Mutations in a nanobody against a DUF6970 protein

The target was a DUF6970 domain-containing protein from Flavobacteriaceae: MKTFLMFFSVIFLTSCPANTAFIESDCNVEVPIEDLAWLKEIKTSFEQSTSVSKKKIIQYDYKNETVFLINSCDDCSDNLVTVYNCDKEVICEFGGIAGLNTCSDFEKEAINEKILWEN

The starting nanobody, numbered sequentially along its chain, was: QVQLQESGGGLVQPGGSLRLSCAASGFTFSKSTMSWVRQAPGEGREWVSVIMAPRGPTYYVDSVKGRFTIARDNVKNTLYLLMDSLKSDDTAVYYCAKHEHDPGKPAGFYWGQGTQVTVSS

Computed backbone of the complex, before any changes:
Amino acid sequence: MKTFLMFFSVIFLTSCPANTAFIESDCNVEVPIEDLAWLKEIKTSFEQSTSVSKKKIIQYDYKNETVFLINSCDDCSDNLVTVYNCDKEVICEFGGIAGLNTCSDFEKEAINEKILWEN
Amino acid sequence: QVQLQESGGGLVQPGGSLRLSCAASGFTFSKSTMSWVRQAPGEGREWVSVIMAPRGPTYYVDSVKGRFTIARDNVKNTLYLLMDSLKSDDTAVYYCAKHEHDPGKPAGFYWGQGTQVTVSS
């Protein structure tokens, strides 16, 4: 009688708890343009402007965070476009007559565009 | 009133080095993003380098990477551009620029007067 004892090494693949990248959805507020005081201040400044320039405030997801693109004069040659995180820290800057670009991947990698305000 | 005054330009041979300085006043220098921008004869302005505030990553145009270094001294309110391995294509007027982020003001730049850099054999 052949008794073949196969030692099955059960490899326990212990999955670590899913370490999801930190995702800050809408900066943990319901309405970022109203609930983030610094962002509302920018909107109010744009609404009170006497300039006829085209202005925009746009939300994106970029590198696993909520970010806000501020364009104060879309039709100006010297316009500086600024991208802020939830804490009003500058993440990206684009434009001016000198062609500044500190985020070459933004156009490709920014997703979930939401126009929060425009004139 | 924002004031920017560049210095340290001059004539240098290819492969040489220069240090540009920009004395700044009329704003909180340590909290301001600052740039170097250059303009060659008959050309538009070209962005060269930026040092961001307050947590200052630096960025460079590809043509100067590894040769130029942007630095700031927040005690002296002075911006620097350390230029090594200079080439004739680096010949330009170099401007210091302060970035304007205040939403109550037009977004853009405040400019200095410029300093001439000439790289010629």

All structures and effects on binding described here were computed, and none was tested by experiment.

The first mutant, p.His101Asn with p.Lys105Val in CDR3, outperformed the starting design in silico and became the parent. His101 had packed against and hydrogen-bonded to Glu93 on a target strand. The smaller Asn101 kept that bond and added one to target Thr82. Neither residue at 105 made steady contact, so position 101 seemed the likelier contributor.

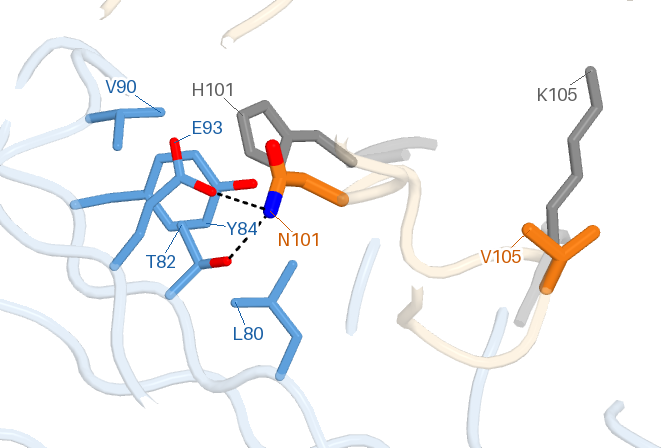
Mutations p.His101Asn and p.Lys105Val with target Thr82 and Glu93, showing old side chains gray, new ones orange and target residues blue. In every panel, a dashed line is a polar contact in that particular model; only those that persist from model to model count as bonds in the text.

Combining p.His99Ala with p.Asn101Ser gave a mutant that greatly underperformed in silico. His99 had touched target Leu80 and Leu100 and, like Asn101, bonded to target Glu93. No reliable pose emerged, possibly because the shorter side chains could not reach that carboxylate.

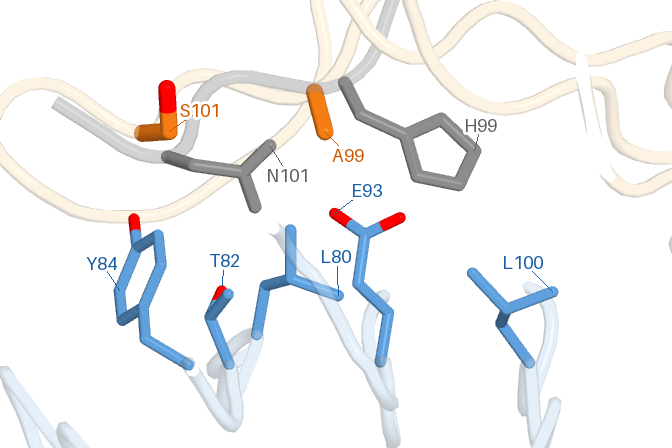
Mutations p.His99Ala and p.Asn101Ser with target Leu80, Glu93 and Leu100.

With p.Asn101Ser, p.Pro103Glu, p.Pro106Thr and p.Phe109Leu, the nanobody underperformed severely in silico and could not be placed with confidence. Phe109 had rested on target Leu80, Gly96, Ile97 and Leu100. Removing its ring and two prolines may have cost CDR3 both packing and rigidity.

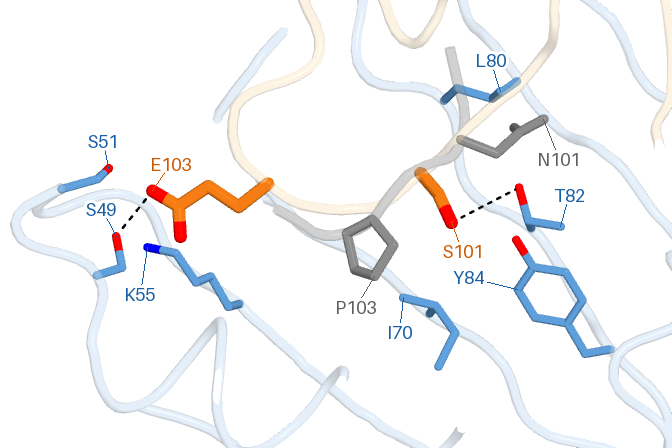
Mutations p.Asn101Ser and p.Pro103Glu with target Lys55, Thr82 and Tyr84.

The mutant carrying p.Thr33Asn, p.Gly56Asn, p.Asn101Tyr and p.Pro103Lys far outperformed the parent in silico and replaced it. In a shifted pose, Tyr101 packed against target Val90 and Glu93 and bonded to the latter, a dual role suited to a ring bearing a hydroxyl. Lys103 lay against Glu41 of the target helix, whereas proline had met Ile42. Asn33 in CDR1 gave up threonine's bond to target Glu93, and position 56 still made no steady contact. Binder Arg55 gained a salt bridge with target Glu89, Gly104 a backbone hydrogen bond to target Tyr84, and Val105 contact with the helix. No single mutation could be credited.

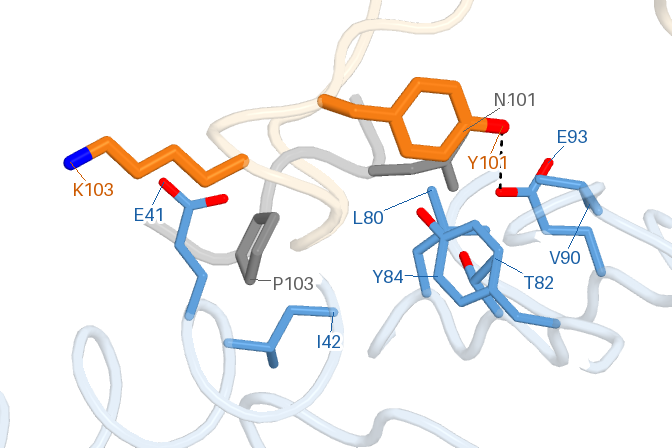
Mutations p.Asn101Tyr and p.Pro103Lys with target Glu41, Val90 and Glu93.

Two reversions to the starting sequence, p.Tyr101His and p.Lys103Pro, together underperformed in silico. His101 bonded to target Thr82 and Glu93 but did not pack against Val90. Pro103 returned to target Ile42, while binder Val105 lost target Ile42 and Phe46, and Gly104 lost its bond. Tyrosine and lysine apparently seated the loop better as a pair.

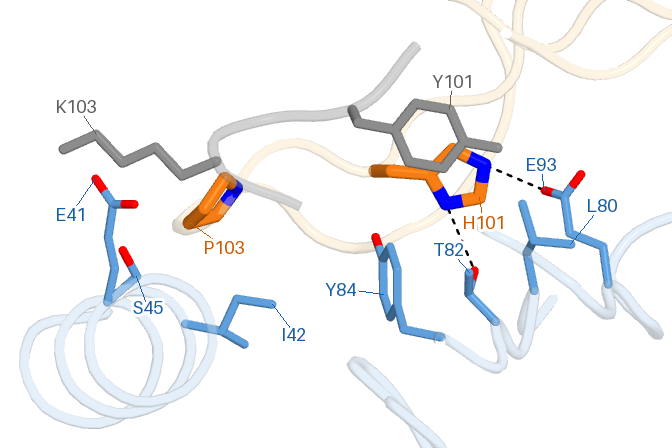
Mutations p.Tyr101His and p.Lys103Pro with target Ile42, Thr82 and Glu93.

The pair p.Tyr59Leu and p.Gly104Leu underperformed by a wide margin in silico. Leu59 in CDR2 preserved contact with target Thr102, but Leu104 traded the bond to target Tyr84 for packing against Ser45. The pose moved, and framework Val37 and Trp47 lost target Ile97. The loop may have needed glycine's small size or backbone freedom.

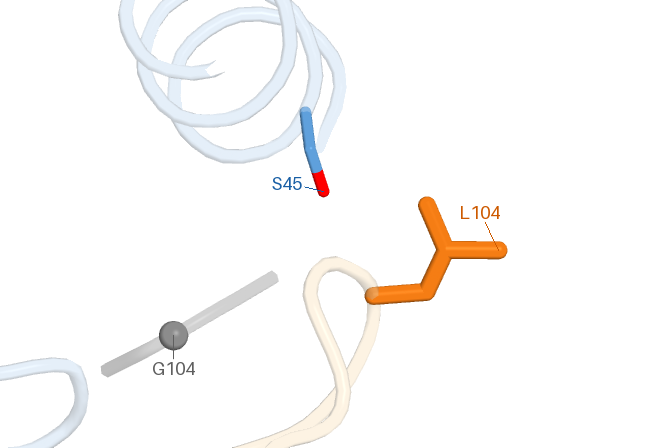
Mutation p.Gly104Leu with target Ser45.

Next came p.Val50Leu with p.Tyr101Asn, which heavily underperformed in silico. Position 50 in CDR2 only grazed the target with either residue. Asn101 made a backbone hydrogen bond to target Tyr84 but gave up Val90 and Glu93, and binder Lys103 and Gly104 lost their partners. Asparagine, acceptable in an earlier parent, seemed too small to replace the ring in this setting.

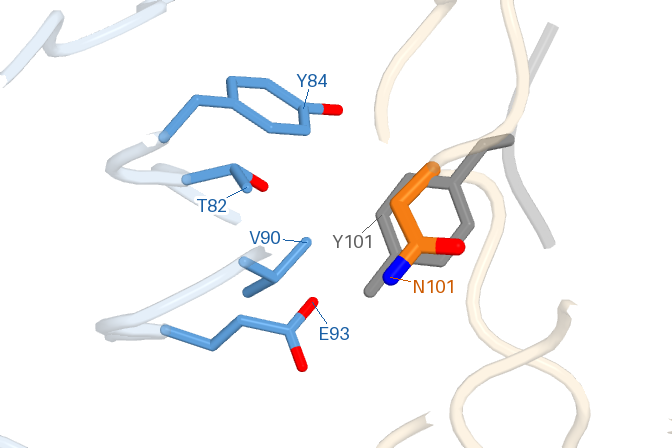
Mutation p.Tyr101Asn with target Tyr84, Val90 and Glu93.

A mutant bearing p.Tyr59Gln and p.Gly104Ile greatly underperformed in silico. Gln59 added a hydrogen bond to the backbone of target Thr102, but Ile104 found no steady partner, and in the altered pose binder Lys103 and Val105 lost helix contacts. A new salt bridge from binder Asp102 to target Lys88 evidently did not compensate. Suspicion again fell on bulk at 104.

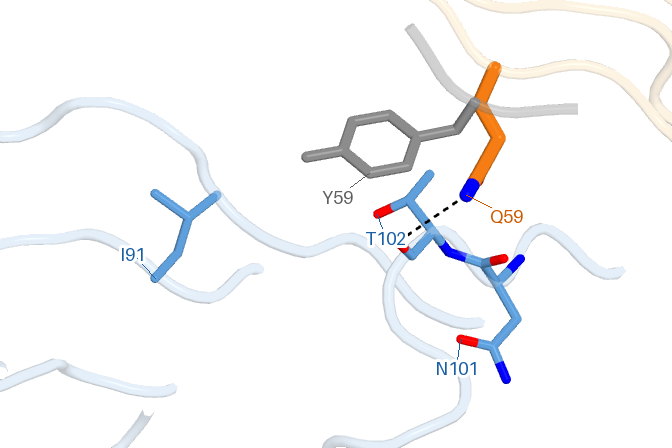
Mutation p.Tyr59Gln with target Asn101 and Thr102.

Introducing p.Met52Leu and p.Val105Gly made the nanobody underperform sharply in silico. Met52 in CDR2 had spanned target Val90 and Thr102, and Val105 had leaned on target Ile42 and Phe46. Their shorter replacements made only glancing contacts, suggesting a loss of hydrophobic packing at both sites.

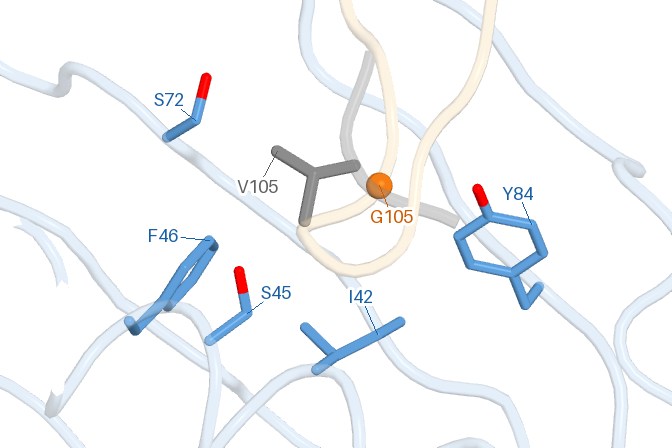
Mutation p.Val105Gly with target Ile42 and Phe46.

The combination of p.Tyr59Lys and p.Pro106Ala outperformed the parent in silico and was carried forward. The long, flexible Lys59 kept tyrosine's contact with target Thr102 and added a hydrogen bond to its backbone. Ala106 retained target Leu80 but released Thr82. Framework Val37 and Trp47 exchanged target Ile97 for packing against Ala98. Either the added bond or this resettling could have explained the gain.

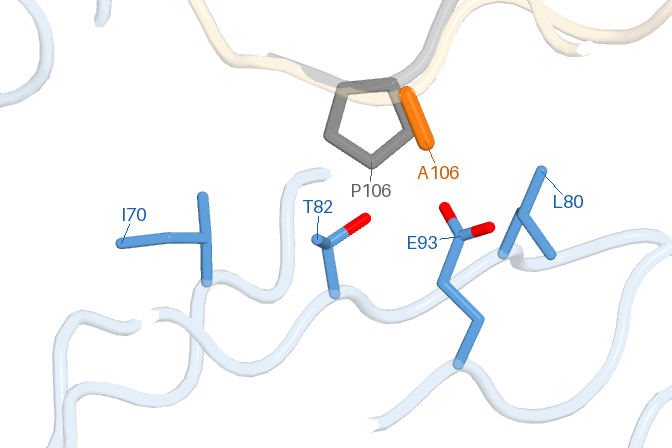
Mutation p.Pro106Ala with target Leu80 and Thr82.

Against this parent, p.Asn33Phe with p.Tyr101Phe underperformed in silico. Phe33 settled against target Val90, which asparagine had only brushed, but binder Met52 lost that contact. Phe101 made no bond to target Glu93 and hardly packed at all, suggesting that tyrosine's hydroxyl helped hold the ring in place.

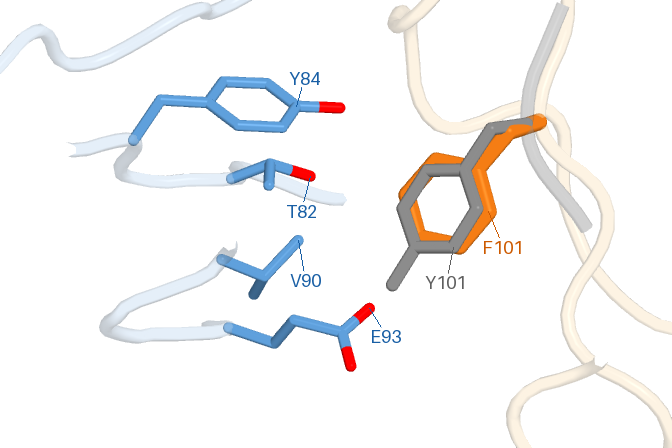
Mutation p.Tyr101Phe with target Val90 and Glu93.

The mutant with p.Arg55Thr and p.Tyr101Lys underperformed drastically in silico, yielding no dependable pose. Threonine lacked the charge for the CDR2 salt bridge to target Glu89. Lysine might in principle have paired with target Glu93, but offered no ring to lay against Val90.

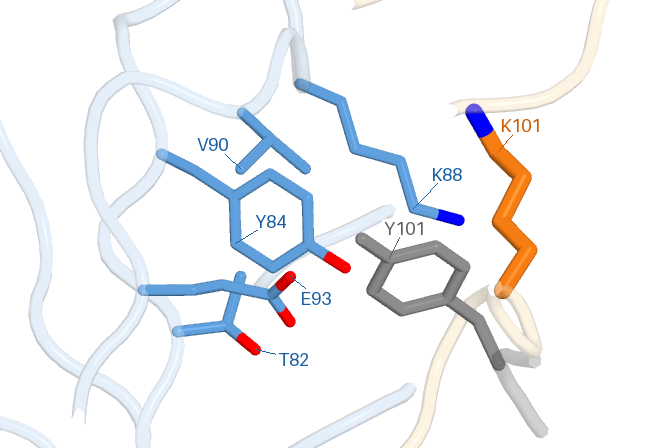
Mutation p.Tyr101Lys, laid onto the parent's pose, with target Val90 and Glu93.

Together, p.His99Met and p.Tyr101Val underperformed severely in silico and left the pose uncertain. Both original residues had hydrogen-bonded to target Glu93. Two nonpolar replacements probably left its carboxylate without partners.

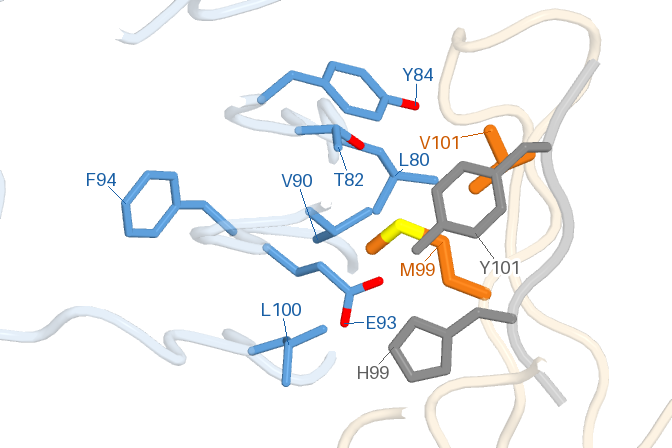
Mutations p.His99Met and p.Tyr101Val with target Val90, Glu93 and Leu100.

With p.Arg55Gly and p.Lys103Pro, the binder greatly underperformed in silico. Gly55 forfeited the salt bridge to target Glu89, and Pro103 met target Ser72 instead of Glu41. The pose shifted, and binder Gly104 lost its bond to target Tyr84. The two basic side chains may have helped orient the nanobody on this acidic surface.

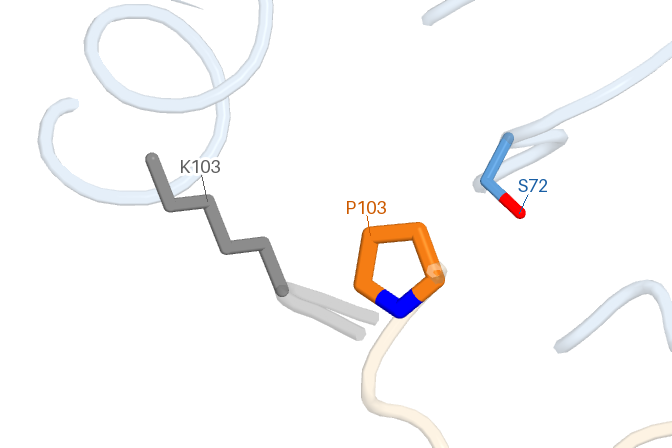
Mutation p.Lys103Pro with target Ser72, the parent laid onto the new pose.

The adjacent mutations p.Gly104Tyr and p.Val105Lys underperformed by a large margin in silico, and no trustworthy complex was obtained. Tyrosine may have crowded the backbone bond to target Tyr84, while lysine put a charge where valine had touched the nonpolar target Phe46.

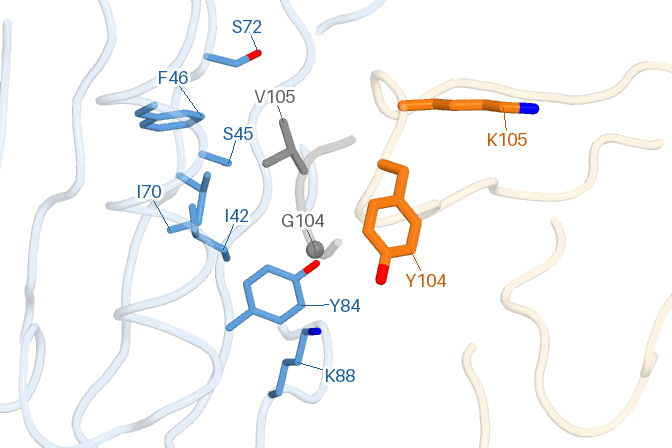
Mutations p.Gly104Tyr and p.Val105Lys, laid onto the parent's pose, with target Phe46 and Tyr84.

A mutant combining p.Lys59Tyr, p.Glu100Asn, p.Val105Gly and p.Ala106Pro heavily underperformed in silico. Tyr59 lost the bond to target Thr102, Pro106 regained target Thr82, and the framework returned to target Ile97. Position 100 had no steady partner before or after. Gly105 lost target Phe46, which plausibly added to the cost of the two reversions.

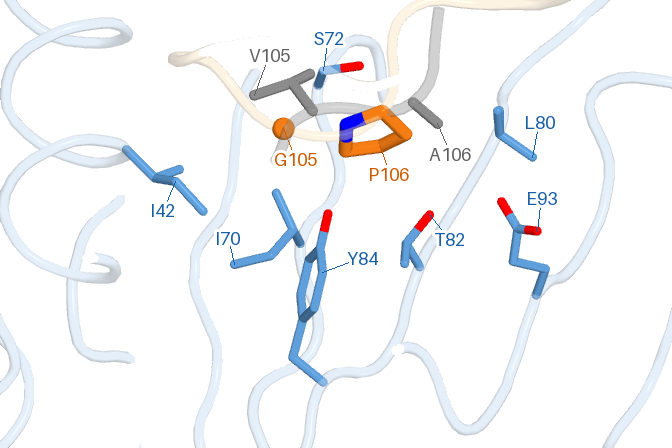
Mutations p.Ala106Pro and p.Val105Gly with target Leu80, Thr82 and Tyr84.

Pairing p.Lys59His with p.Val105Tyr produced a mutant that underperformed sharply in silico. His59 still touched target Thr102 but no longer bonded to it. Tyr105 kept target Phe46 and added Ser72, yet framework Val37 and Trp47 lost contacts with the target loop. The missing bond, the larger ring or both may have been responsible.

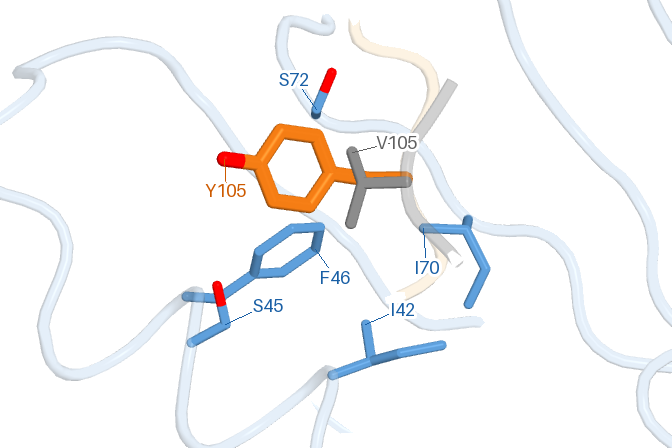
Mutation p.Val105Tyr with target Phe46 and Ser72.

The best design overall was the parent that arose from p.Tyr59Lys and p.Pro106Ala. It also carried p.Thr33Asn, p.Gly56Asn, p.His101Tyr, p.Pro103Lys and p.Lys105Val, and far outperformed the starting nanobody in silico, with a confidently predicted interface.

Its sequence was: QVQLQESGGGLVQPGGSLRLSCAASGFTFSKSNMSWVRQAPGEGREWVSVIMAPRNPTKYVDSVKGRFTIARDNVKNTLYLLMDSLKSDDTAVYYCAKHEYDKGVAAGFYWGQGTQVTVSS

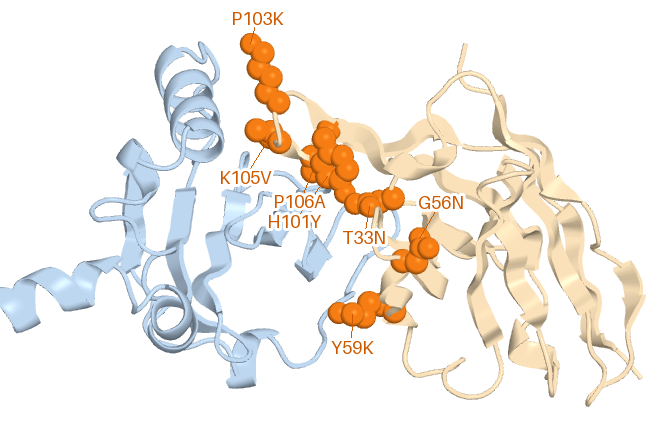
The final complex, with the target pale blue, the binder pale orange and side chains that differ from the start as orange spheres.

On the target's strands, the predictions favored hydrogen-bond donors for Glu93, supplied by binder His99 and Tyr101, with the tyrosine ring also covering target Val90. They favored basic residues at binder positions 55 and 103, facing target Glu89 and Glu41, and lysine at 59 for the backbone of target Thr102. Nonpolar packing came from binder Met52 on target Val90, Val105 on target Phe46, and Ala106 and Phe109 on target Leu80. Framework Trp47, never mutated, lay along the target loop from Ala98 to Thr102. Glycine was preferred at binder position 104, where the backbone bonded to target Tyr84. Although mutations always came in groups, the predictions argued against bulk at 104, against glycine, lysine or tyrosine at 105, against losing Arg55, and against nonpolar side chains opposite target Glu93.